# Mutating an antibody Fv against a bacterial DNA alkylation repair enzyme

Target sequence: MREWAERDDLWLRRSAIISQLRHRERTNTQLLEDVIVPNLGDREFFVRKAIGWALRQYARTNPAWVRDVVTRHTDSMSGLSRREALKHL

Starting Fv, numbered sequentially along each chain: VH: QVQLVQSGAEVKKPGSSVKVSCKASGGTFRSLIISWVRQAPGQGLEWMGGILPSLDYTNYAQKFQGRVTITADESTSTAYMELSSLRSEDTAVYYCARADTDDTNYTLRVWGKGTTVTVSS VL: QSVLTQPPSVSAAPGQKVTISCSGSSSNIGDFDVSWYQQLPGTAPKLLIYDDNKRESGIPDRFSGSKSGTSATLGITGLQTGDEADYYCGTEIEDSPFYIVFGGGTKLTVL

Modelled complex:
């Protein structure tokens, strides 16, 4: 998934970002951040939505980590991604 | 504020096709997701499909897959919905409606007035 | 039939309160925001409530939305005869871009 997160095909990048949507406690948070960070500057709607979606879902398991990630990447994270990630927090 | 203006009513025969237009005005067309929602007489709302013009990306409800084609023309800020192989049960009002790419969801904030399509022999 | 279940009809006298339910699942209402639409007779739907509980601009505060688990509720207080309409809930489903699933609709009659 790390390799896919840096491909030219936005759908491969999206797939990498959401690859752990249902992992809950099994989420590899280093992998999750590693697939999100290369895409934070992407203006594509589906990529921005996917970042927000992945973080929103994981926030149901570990909200503190998600708040921390959003805070650490405030300058590079799009408004859409941040609003989505924090929607239920 | 974006407004959505739809083409006029149509009467069609079974087996033919209809193409309904939806012109967006008063905003930025690239930032819209244009959805098509139909409503048969006395029935509820049914999402048919939608398009993000900036990516020329479409998604269709499975029920309509293979019969519906949604397109957009950025130069005229117009989306189109074409439904083929028409049957009498396709008689309905067809709405276009929009969501914005800056929203966190696909909420349909603005609706066209609808286009009545009647399919009869 | 819709995966979102609404009562077919509700009624109450002018000035009273009604609630309209919308029941779904964890894959729709449980994970995604609910919107509510009003359709007055002979007109296009109009957005009332978005993000579960936020009123669209110009909507009176006697309209409210709430969500608990996989169920959403539209509340209308101070009923007026002009509130007679069909009301639809709507939400996303997982991994279906742009898609809105609508409830079957609820006809409100003000008696």
């Amino acid at each position: 998934m790390r390799e896919w997160a840096e491909r030219d095909d936005l759908w491969l990048r999206r797939s990498a970002i959401i690859s752990q949507l249902r992992h809950r406690e099994r989420t590899n948070t280093q992998l999750l951040e590693d697939v999100i960070v290369p895409n934070l500057g992407d203006r594509e709607f589906f990529v921005r939505k996917a970042i927000g979606w992945a973080l929103r879902q994981y926030a149901r398991t570990n909200p503190a980590w998600v708040r921390d990630v959003v805070t650490r990447h405030t300058d590079s994270m799009s408004g859409l991604s941040r609003r989505e990630a924090l929607k239920h927090l | 504020q974006v407004q959505l203006v739809q083409s006029g009513a149509e009467v069609k025969k079974p087996g033919s096709s209809v193409k309904v237009s939806c012109k967006a005005s008063g905003g930025t067309f690239r930032s819209l997701i244009i959805s098509w929602v139909r409503q048969a007489p006395g029935q509820g709302l049914e999402w048919m499909g939608g398009i993000l013009p900036s990516l020329d990306y479409t998604n269709y409800a499975q029920k309509f897959q293979g019969r519906v084609t949604i397109t957009a023309d950025e130069s005229t800020s117009t989306a189109y919905m074409e439904l083929s192989s028409l049957r009498s049960e396709d008689t309905a009002v067809y709405y276009c409606a929009r969501a914005d790419t800056d929203d966190t969801n696909y909420t349909l904030r603005v609706w066209g007035k609808g286009t009545t399509v009647t399919v009869s022999s | 039939q819709s995966v979102l279940t609404q009562p077919p009809s509700v009624s109450a006298a002018p000035g009273q309160k009604v609630t309209i339910s919308c029941s779904g699942s964890s894959s729709n209402i449980g994970d995604f925001d609910v919107s509510w639409y009003q359709q007055l007779p002979g007109t296009a739907p109009k957005l009332l409530i978005y993000d579960d509980n936020k009123r669209e601009s110009g909507i009176p505060d006697r309209f409210s939305g709430s969500k608990s688990g996989t169920s959403a509720t539209l509340g209308i207080t101070g009923l007026q005869t002009g509130d007679e309409a069909d009301y639809y809930c709507g939400t996303e489903i997982e991994d279906s871009p742009f898609y809105i699933v609508f409830g079957g609709g609820t006809k409100l009659t003000v008696l």

All structures and binding outcomes here come from computation, not measurement.

## Design 1: VH Asp102 to Phe and VL Asp31 to Glu

The model predicts impaired binding for this pair. In the starting Fv, VH Asp102 in CDR-H3 forms a salt bridge with target Arg48, while VL Asp31 in CDR-L1 bonds to target Gln57 and Arg60. Phenylalanine removes a charge and glutamate lengthens an acidic side chain, but the mutant has no reliable pose to show which matters. The starting Fv remains the parent, the best design so far.

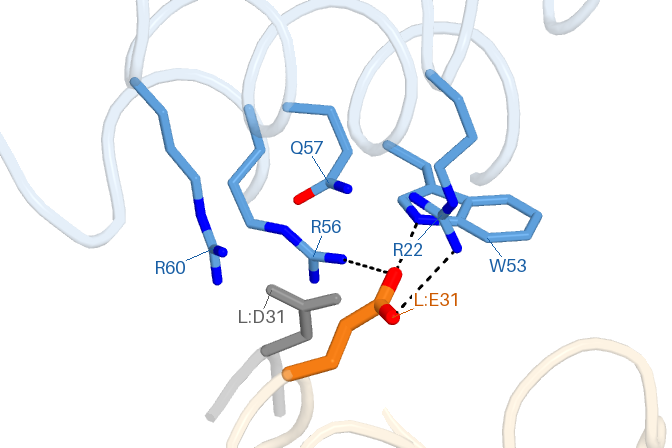
VL Asp31 to Glu near target Arg22, Trp53, Arg56, Gln57 and Arg60, with the old side chain gray, the new one orange and target residues blue. Only one of the repeated predictions is pictured each time, with dashes for its possible hydrogen bonds; the text follows the consensus of the predictions, so the two can differ.

## Design 2: VL Phe32 to His

The complex bearing this mutation is expected to be tighter than the parent's. In CDR-L1, phenylalanine only grazes target Trp53 and Arg56, whereas histidine packs against Trp53. The smaller, polar ring may fit this partly charged surface better. Elsewhere, VH Tyr106 gains contact with target Lys49, while the salt bridges to target Arg48 and Arg60 disappear. This design becomes the parent.

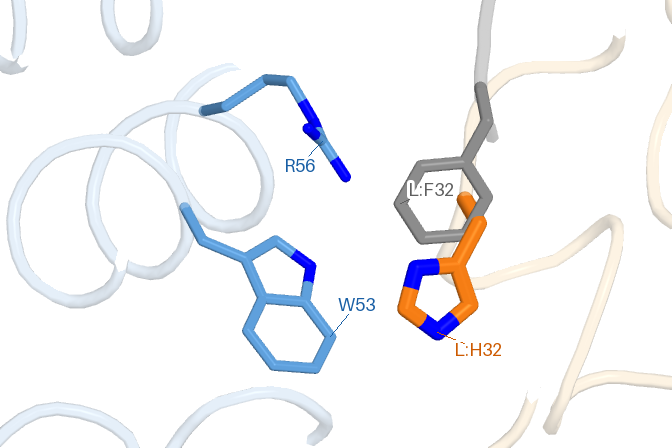
VL Phe32 to His beside target Trp53 and Arg56.

## Design 3: VH Pro53 to Ile and VH Leu55 to Arg

This CDR-H2 variant is predicted to bind better. VH Leu55 lies against target Phe46, and arginine exchanges that contact for a salt bridge with target Glu44. VH Ile33 also loses contact with target Phe45. The new charge pair is a plausible source of the gain, although VH position 53, which makes no lasting contact as either residue, could influence loop shape. Both mutations are carried forward.

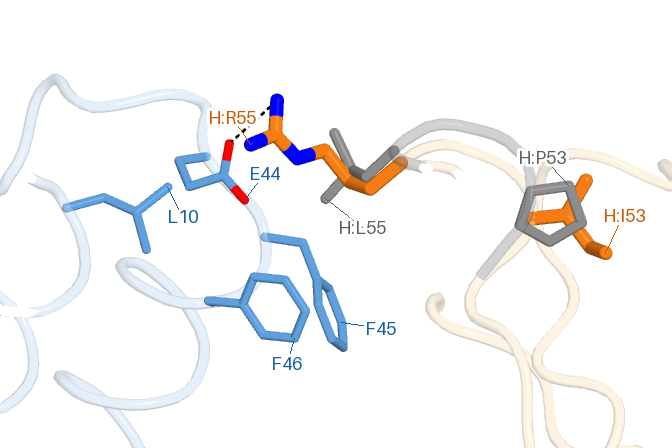
VH Leu55 to Arg and Pro53 to Ile, with target Leu10, Glu44, Phe45 and Phe46.

## Design 4: VL Asp31 to Phe and VL Glu94 to Val

In the model, these mutations seem to hurt binding. The parent's VL Asp31 now rests against target Leu21 and Arg22, forming a salt bridge with the arginine. Phenylalanine keeps the packing and reaches target Gln57, but cannot pair charges. In CDR-L3, valine packs on target Trp53, which glutamate only brushes, while neighboring VL Asp95 loses its own Trp53 contact and a backbone hydrogen bond to target Arg14. The parent stays.

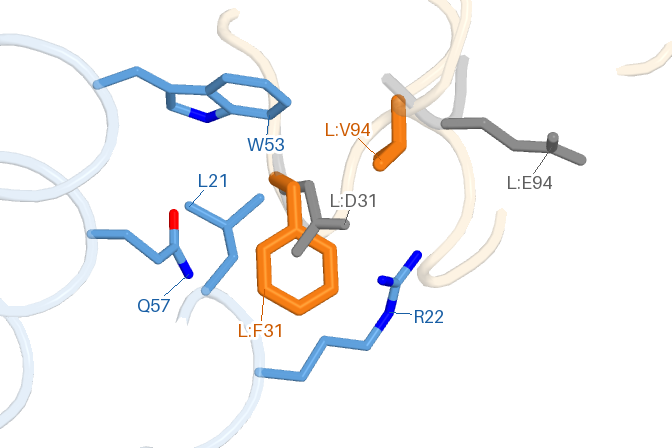
VL Asp31 to Phe and Glu94 to Val, with target Leu21, Arg22, Trp53 and Gln57.

## Design 5: VL Asp31 to His and VL Asp51 to Tyr

Predicted affinity falls far below the parent's. VL Asp31 pairs with target Arg22, and VL Asp51 in CDR-L2 pairs with target Lys87. Neither replacement is negatively charged, so losing these salt bridges is a reasonable explanation, though no dependable pose emerges to support it. Both mutations are dropped.

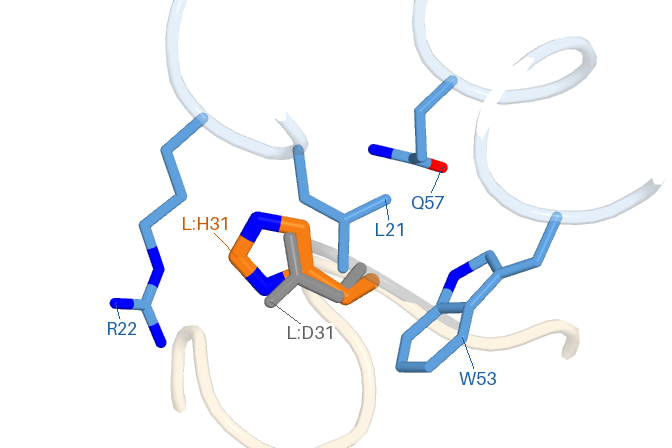
VL Asp31 to His near target Leu21, Arg22, Trp53 and Gln57.

## Design 6: VH Asp102 to Glu and VL Phe98 to Leu

The model predicts improved binding. VH Asp102 makes a backbone hydrogen bond to target Arg83. Glutamate keeps it and adds a salt bridge to that arginine, presumably through its longer reach. In CDR-L3, leucine preserves phenylalanine's packing on target Phe46. VH Ile33 also regains target Phe45, and VL Glu92 pairs with target Lys49. Neither mutation can take sole credit, and both enter the new parent.

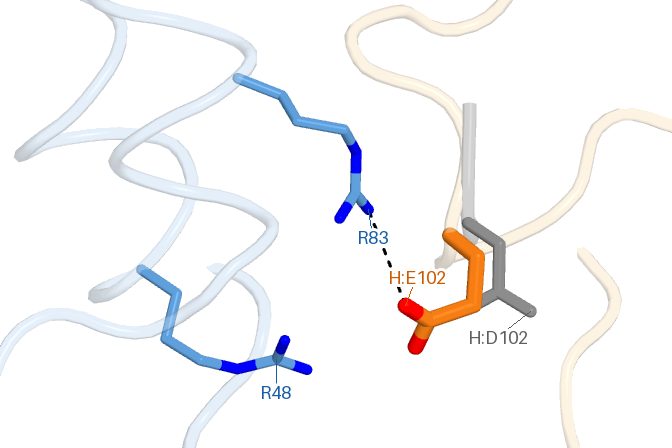
VH Asp102 to Glu with target Arg48 and Arg83.

## Design 7: VL Asp31 to Phe and VL Asp52 to Asn

The modelled complex is likely looser than the parent's. Phenylalanine again trades the salt bridge with target Arg22 for extra packing, and nearby VL Asp33 loses its bridge to target Arg56. VL position 52 in CDR-L2 only skims target His88 as either residue. New bridges from VL Glu94 and Asp95 to target Arg22 and Arg14, respectively, apparently do not compensate. The parent is retained.

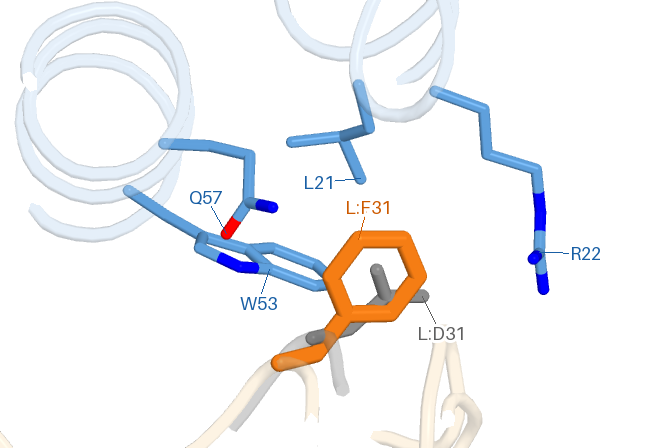
VL Asp31 to Phe with target Leu21, Arg22, Trp53 and Gln57.

## Design 8: VH Ser31 to Asn and VL Asp31 to Phe

This variant is predicted to bind worse. VH position 31 in CDR-H1 has no persistent target contact before or after. The VL changes are familiar: position 31 loses its salt bridge to target Arg22 and Asp33 its bridge to target Arg56, while Glu94 picks up Arg22. Suspicion falls on the phenylalanine, and neither mutation is kept.

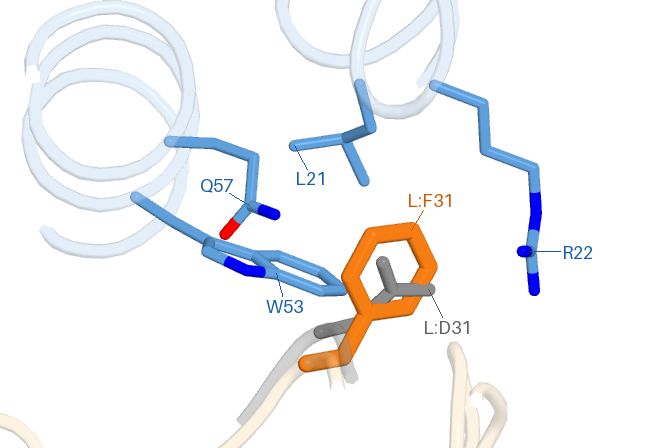
VL Asp31 to Phe beside target Leu21, Arg22, Trp53 and Gln57.

## Design 9: VL Asp52 to Asn and VL Glu94 to Val

The prediction suggests that this pair hurts binding. VL Asn52, like the aspartate, hardly touches target His88. VL Val94 packs on target Trp53, and VL Asp95 again loses its hold on target Trp53 and Arg14. The valine may be unsettling its neighbor. The parent is unchanged.

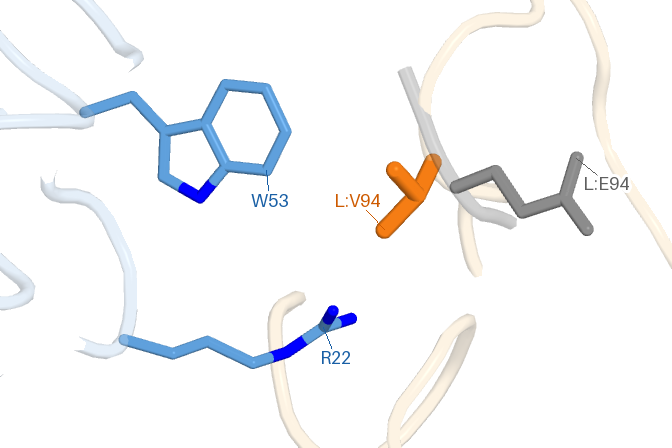
VL Glu94 to Val near target Arg22 and Trp53.

## Design 10: VL Asp31 to Phe

Computed affinity decreases with this mutation alone. The ring packs on target Leu21, Arg22, Trp53 and Gln57, and the backbone hydrogen bonds to target Trp53 and Arg56 survive. What disappears is the salt bridge to target Arg22, suggesting that charge is worth more here than added nonpolar contact. The aspartate stays.

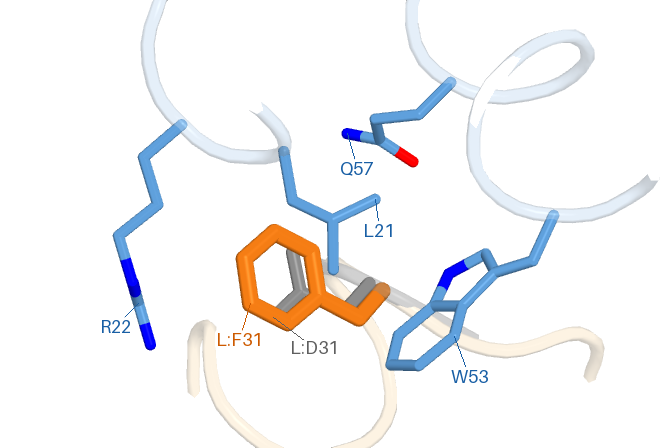
VL Asp31 to Phe among target Leu21, Arg22, Trp53 and Gln57.

## Design 11: VH Asn105 to Ser and VL Asp31 to Phe

The model predicts impaired binding. In CDR-H3, both asparagine and serine make only glancing contact with target Lys49 and Lys87. VL Phe31 forfeits the bridge to target Arg22, and VL Asp33 loses its bridge to target Arg56. The phenylalanine, unfavorable by itself, could account for the result. The parent stands.

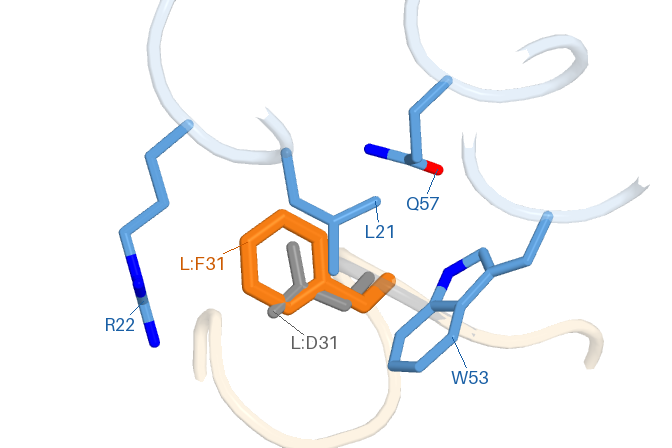
VL Asp31 to Phe, shown with target Leu21, Arg22, Trp53 and Gln57.

## Design 12: VL Asp31 to Phe and VL Glu94 to Val

On the current parent, the pair from design 4 again gives a complex that is expected to be looser. VL Phe31 cannot pair charges with target Arg22, and VL Val94 gains target Trp53 as VL Asp95 loses it, along with its bond to target Arg14. The mutations adopted in design 6 do not rescue the pair, which is discarded.

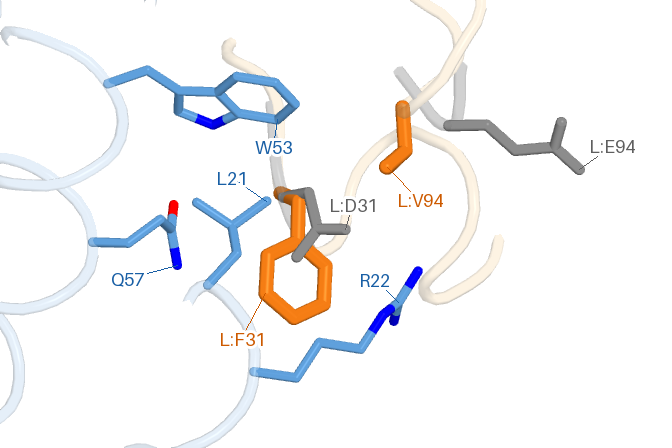
VL Asp31 to Phe and Glu94 to Val near target Leu21, Arg22, Trp53 and Gln57.

## Design 13: VL Asp33 to Gln and VL Pro97 to Phe

This variant is predicted to bind far worse, and the model cannot place it confidently. In CDR-L1, Asp33 bridges target Arg56 and Lys87 and hydrogen-bonds to target His88, despite lying near the like-charged target Glu84. In CDR-L3, Pro97 rests on target Trp11 and Phe46. Glutamine gives up the charge, while phenylalanine adds bulk and removes proline's backbone restraint. Either could be responsible, and neither is kept.

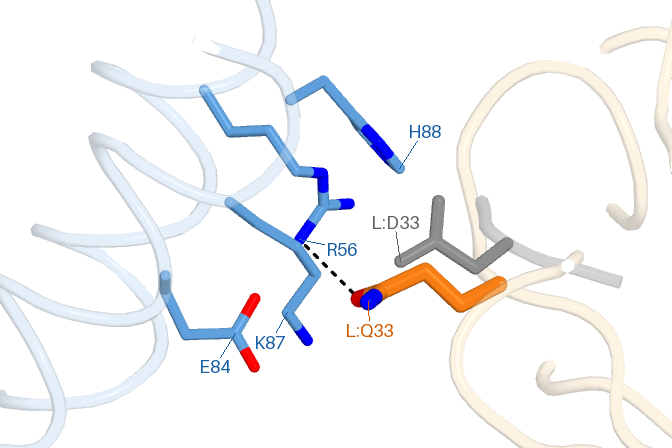
VL Asp33 to Gln with target Arg56, Glu84, Lys87 and His88.

## Design 14: VH Tyr106 to Leu and VL Glu94 to Phe

These mutations seem to weaken the modelled binding. VH Tyr106 in CDR-H3 packs on target Phe45 and Lys49, whereas the shorter leucine holds neither. VL Phe94 reaches target Leu21 and Trp53, but VL Asp95 loses its Trp53 contact and swaps its backbone bond to target Arg14 for a salt bridge. Both sites may contribute, and the parent stays.

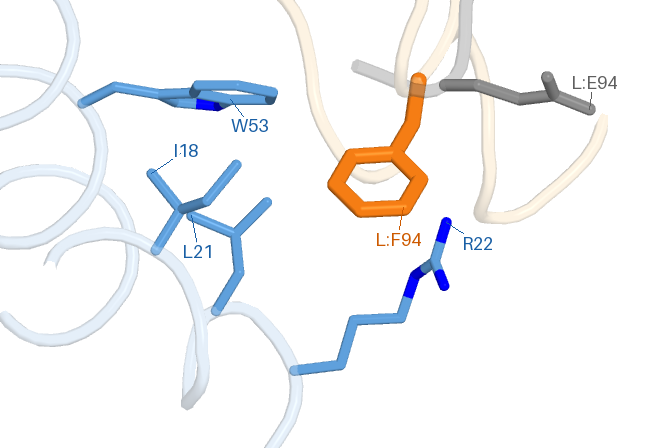
VL Glu94 to Phe with target Ile18, Leu21, Arg22 and Trp53.

## Design 15: VL Glu94 to Val

Predicted affinity drops sharply. Valine gains packing on target Trp53, but VL Asp95 loses target Trp53 and Arg14, and VH Tyr106 loses target Lys49. The Asp95 losses recur with every replacement at VL position 94, so glutamate may help arrange the loop despite its slight direct contact. The contacts do not clearly explain why valine costs more alone than in pairs. Glutamate is retained.

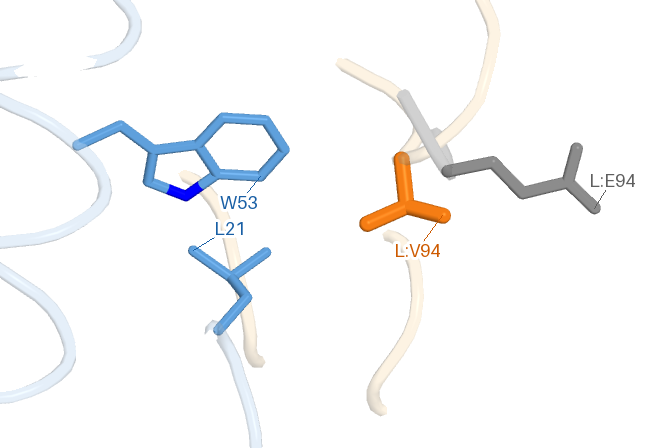
VL Glu94 to Val beside target Leu21 and Trp53.

## Design 16: VH Asn105 to Ser

The model predicts essentially unaltered binding. Serine, like asparagine, only grazes target Lys49 and Lys87, and it also brushes target Glu84. This peripheral position appears to accept either small polar residue, consistent with VL Phe31 causing the loss in design 11. The parent is kept.

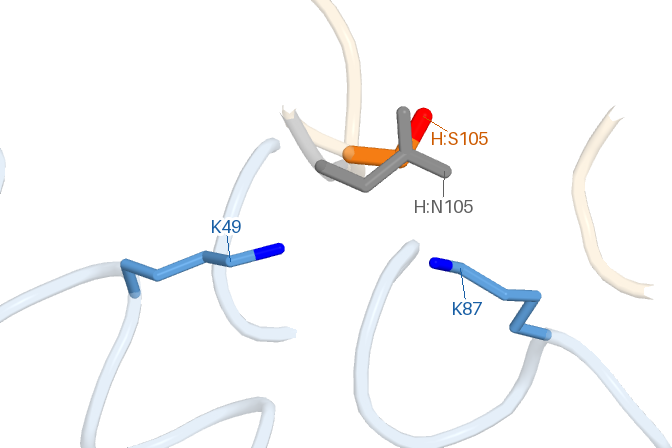
VH Asn105 to Ser near target Lys49 and Lys87.

## The resulting Fv

Design 6 is the best overall, with a confidently modelled interface and far better predicted binding than the start. It carries VH Pro53 to Ile, Leu55 to Arg and Asp102 to Glu, together with VL Phe32 to His and Phe98 to Leu.

Final sequence: VH: QVQLVQSGAEVKKPGSSVKVSCKASGGTFRSLIISWVRQAPGQGLEWMGGILISRDYTNYAQKFQGRVTITADESTSTAYMELSSLRSEDTAVYYCARADTEDTNYTLRVWGKGTTVTVSS VL: QSVLTQPPSVSAAPGQKVTISCSGSSSNIGDHDVSWYQQLPGTAPKLLIYDDNKRESGIPDRFSGSKSGTSATLGITGLQTGDEADYYCGTEIEDSPLYIVFGGGTKLTVL

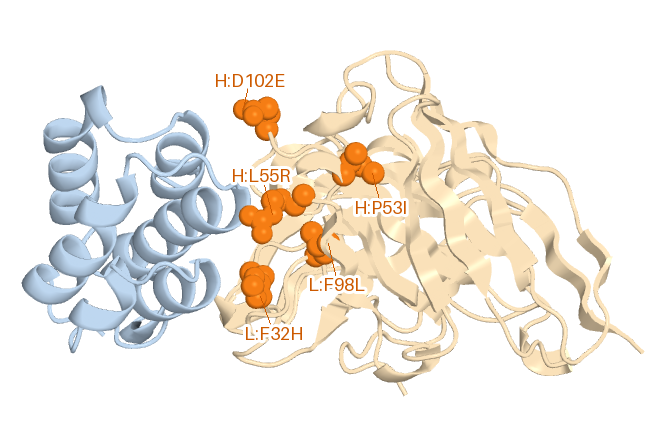
The whole final complex, with the target pale blue, the Fv pale orange and side chains that differ from the start as orange spheres.

## What this target wants from a binder

The predictions favor acidic side chains facing the target's basic residues: VL Asp31 at Arg22, VL Asp33 at Arg56 and Lys87, VL Asp51 at Lys87, VL Glu92 at Lys49 and VH Glu102 at Arg83. Target Glu44 takes the opposite charge, supplied by VH Arg55. Of these positions, only VL 31 is tested alone.

Hydrophobic packing is favored on target Trp11, Phe45 and Phe46, which VH Ile33, Leu52, Tyr57 and Tyr106 and VL Pro97 and Leu98 cover between them. Against target Trp53, the model prefers histidine to phenylalanine at VL position 32. VH Thr104 adds packing and hydrogen bonds around target Lys49, Arg83 and Lys87.

The clearest thing to avoid is trading VL Asp31 or Glu94 for a hydrophobic residue. Such mutations add packing but lower predicted binding, apparently by costing a salt bridge or disturbing a neighbor's contacts.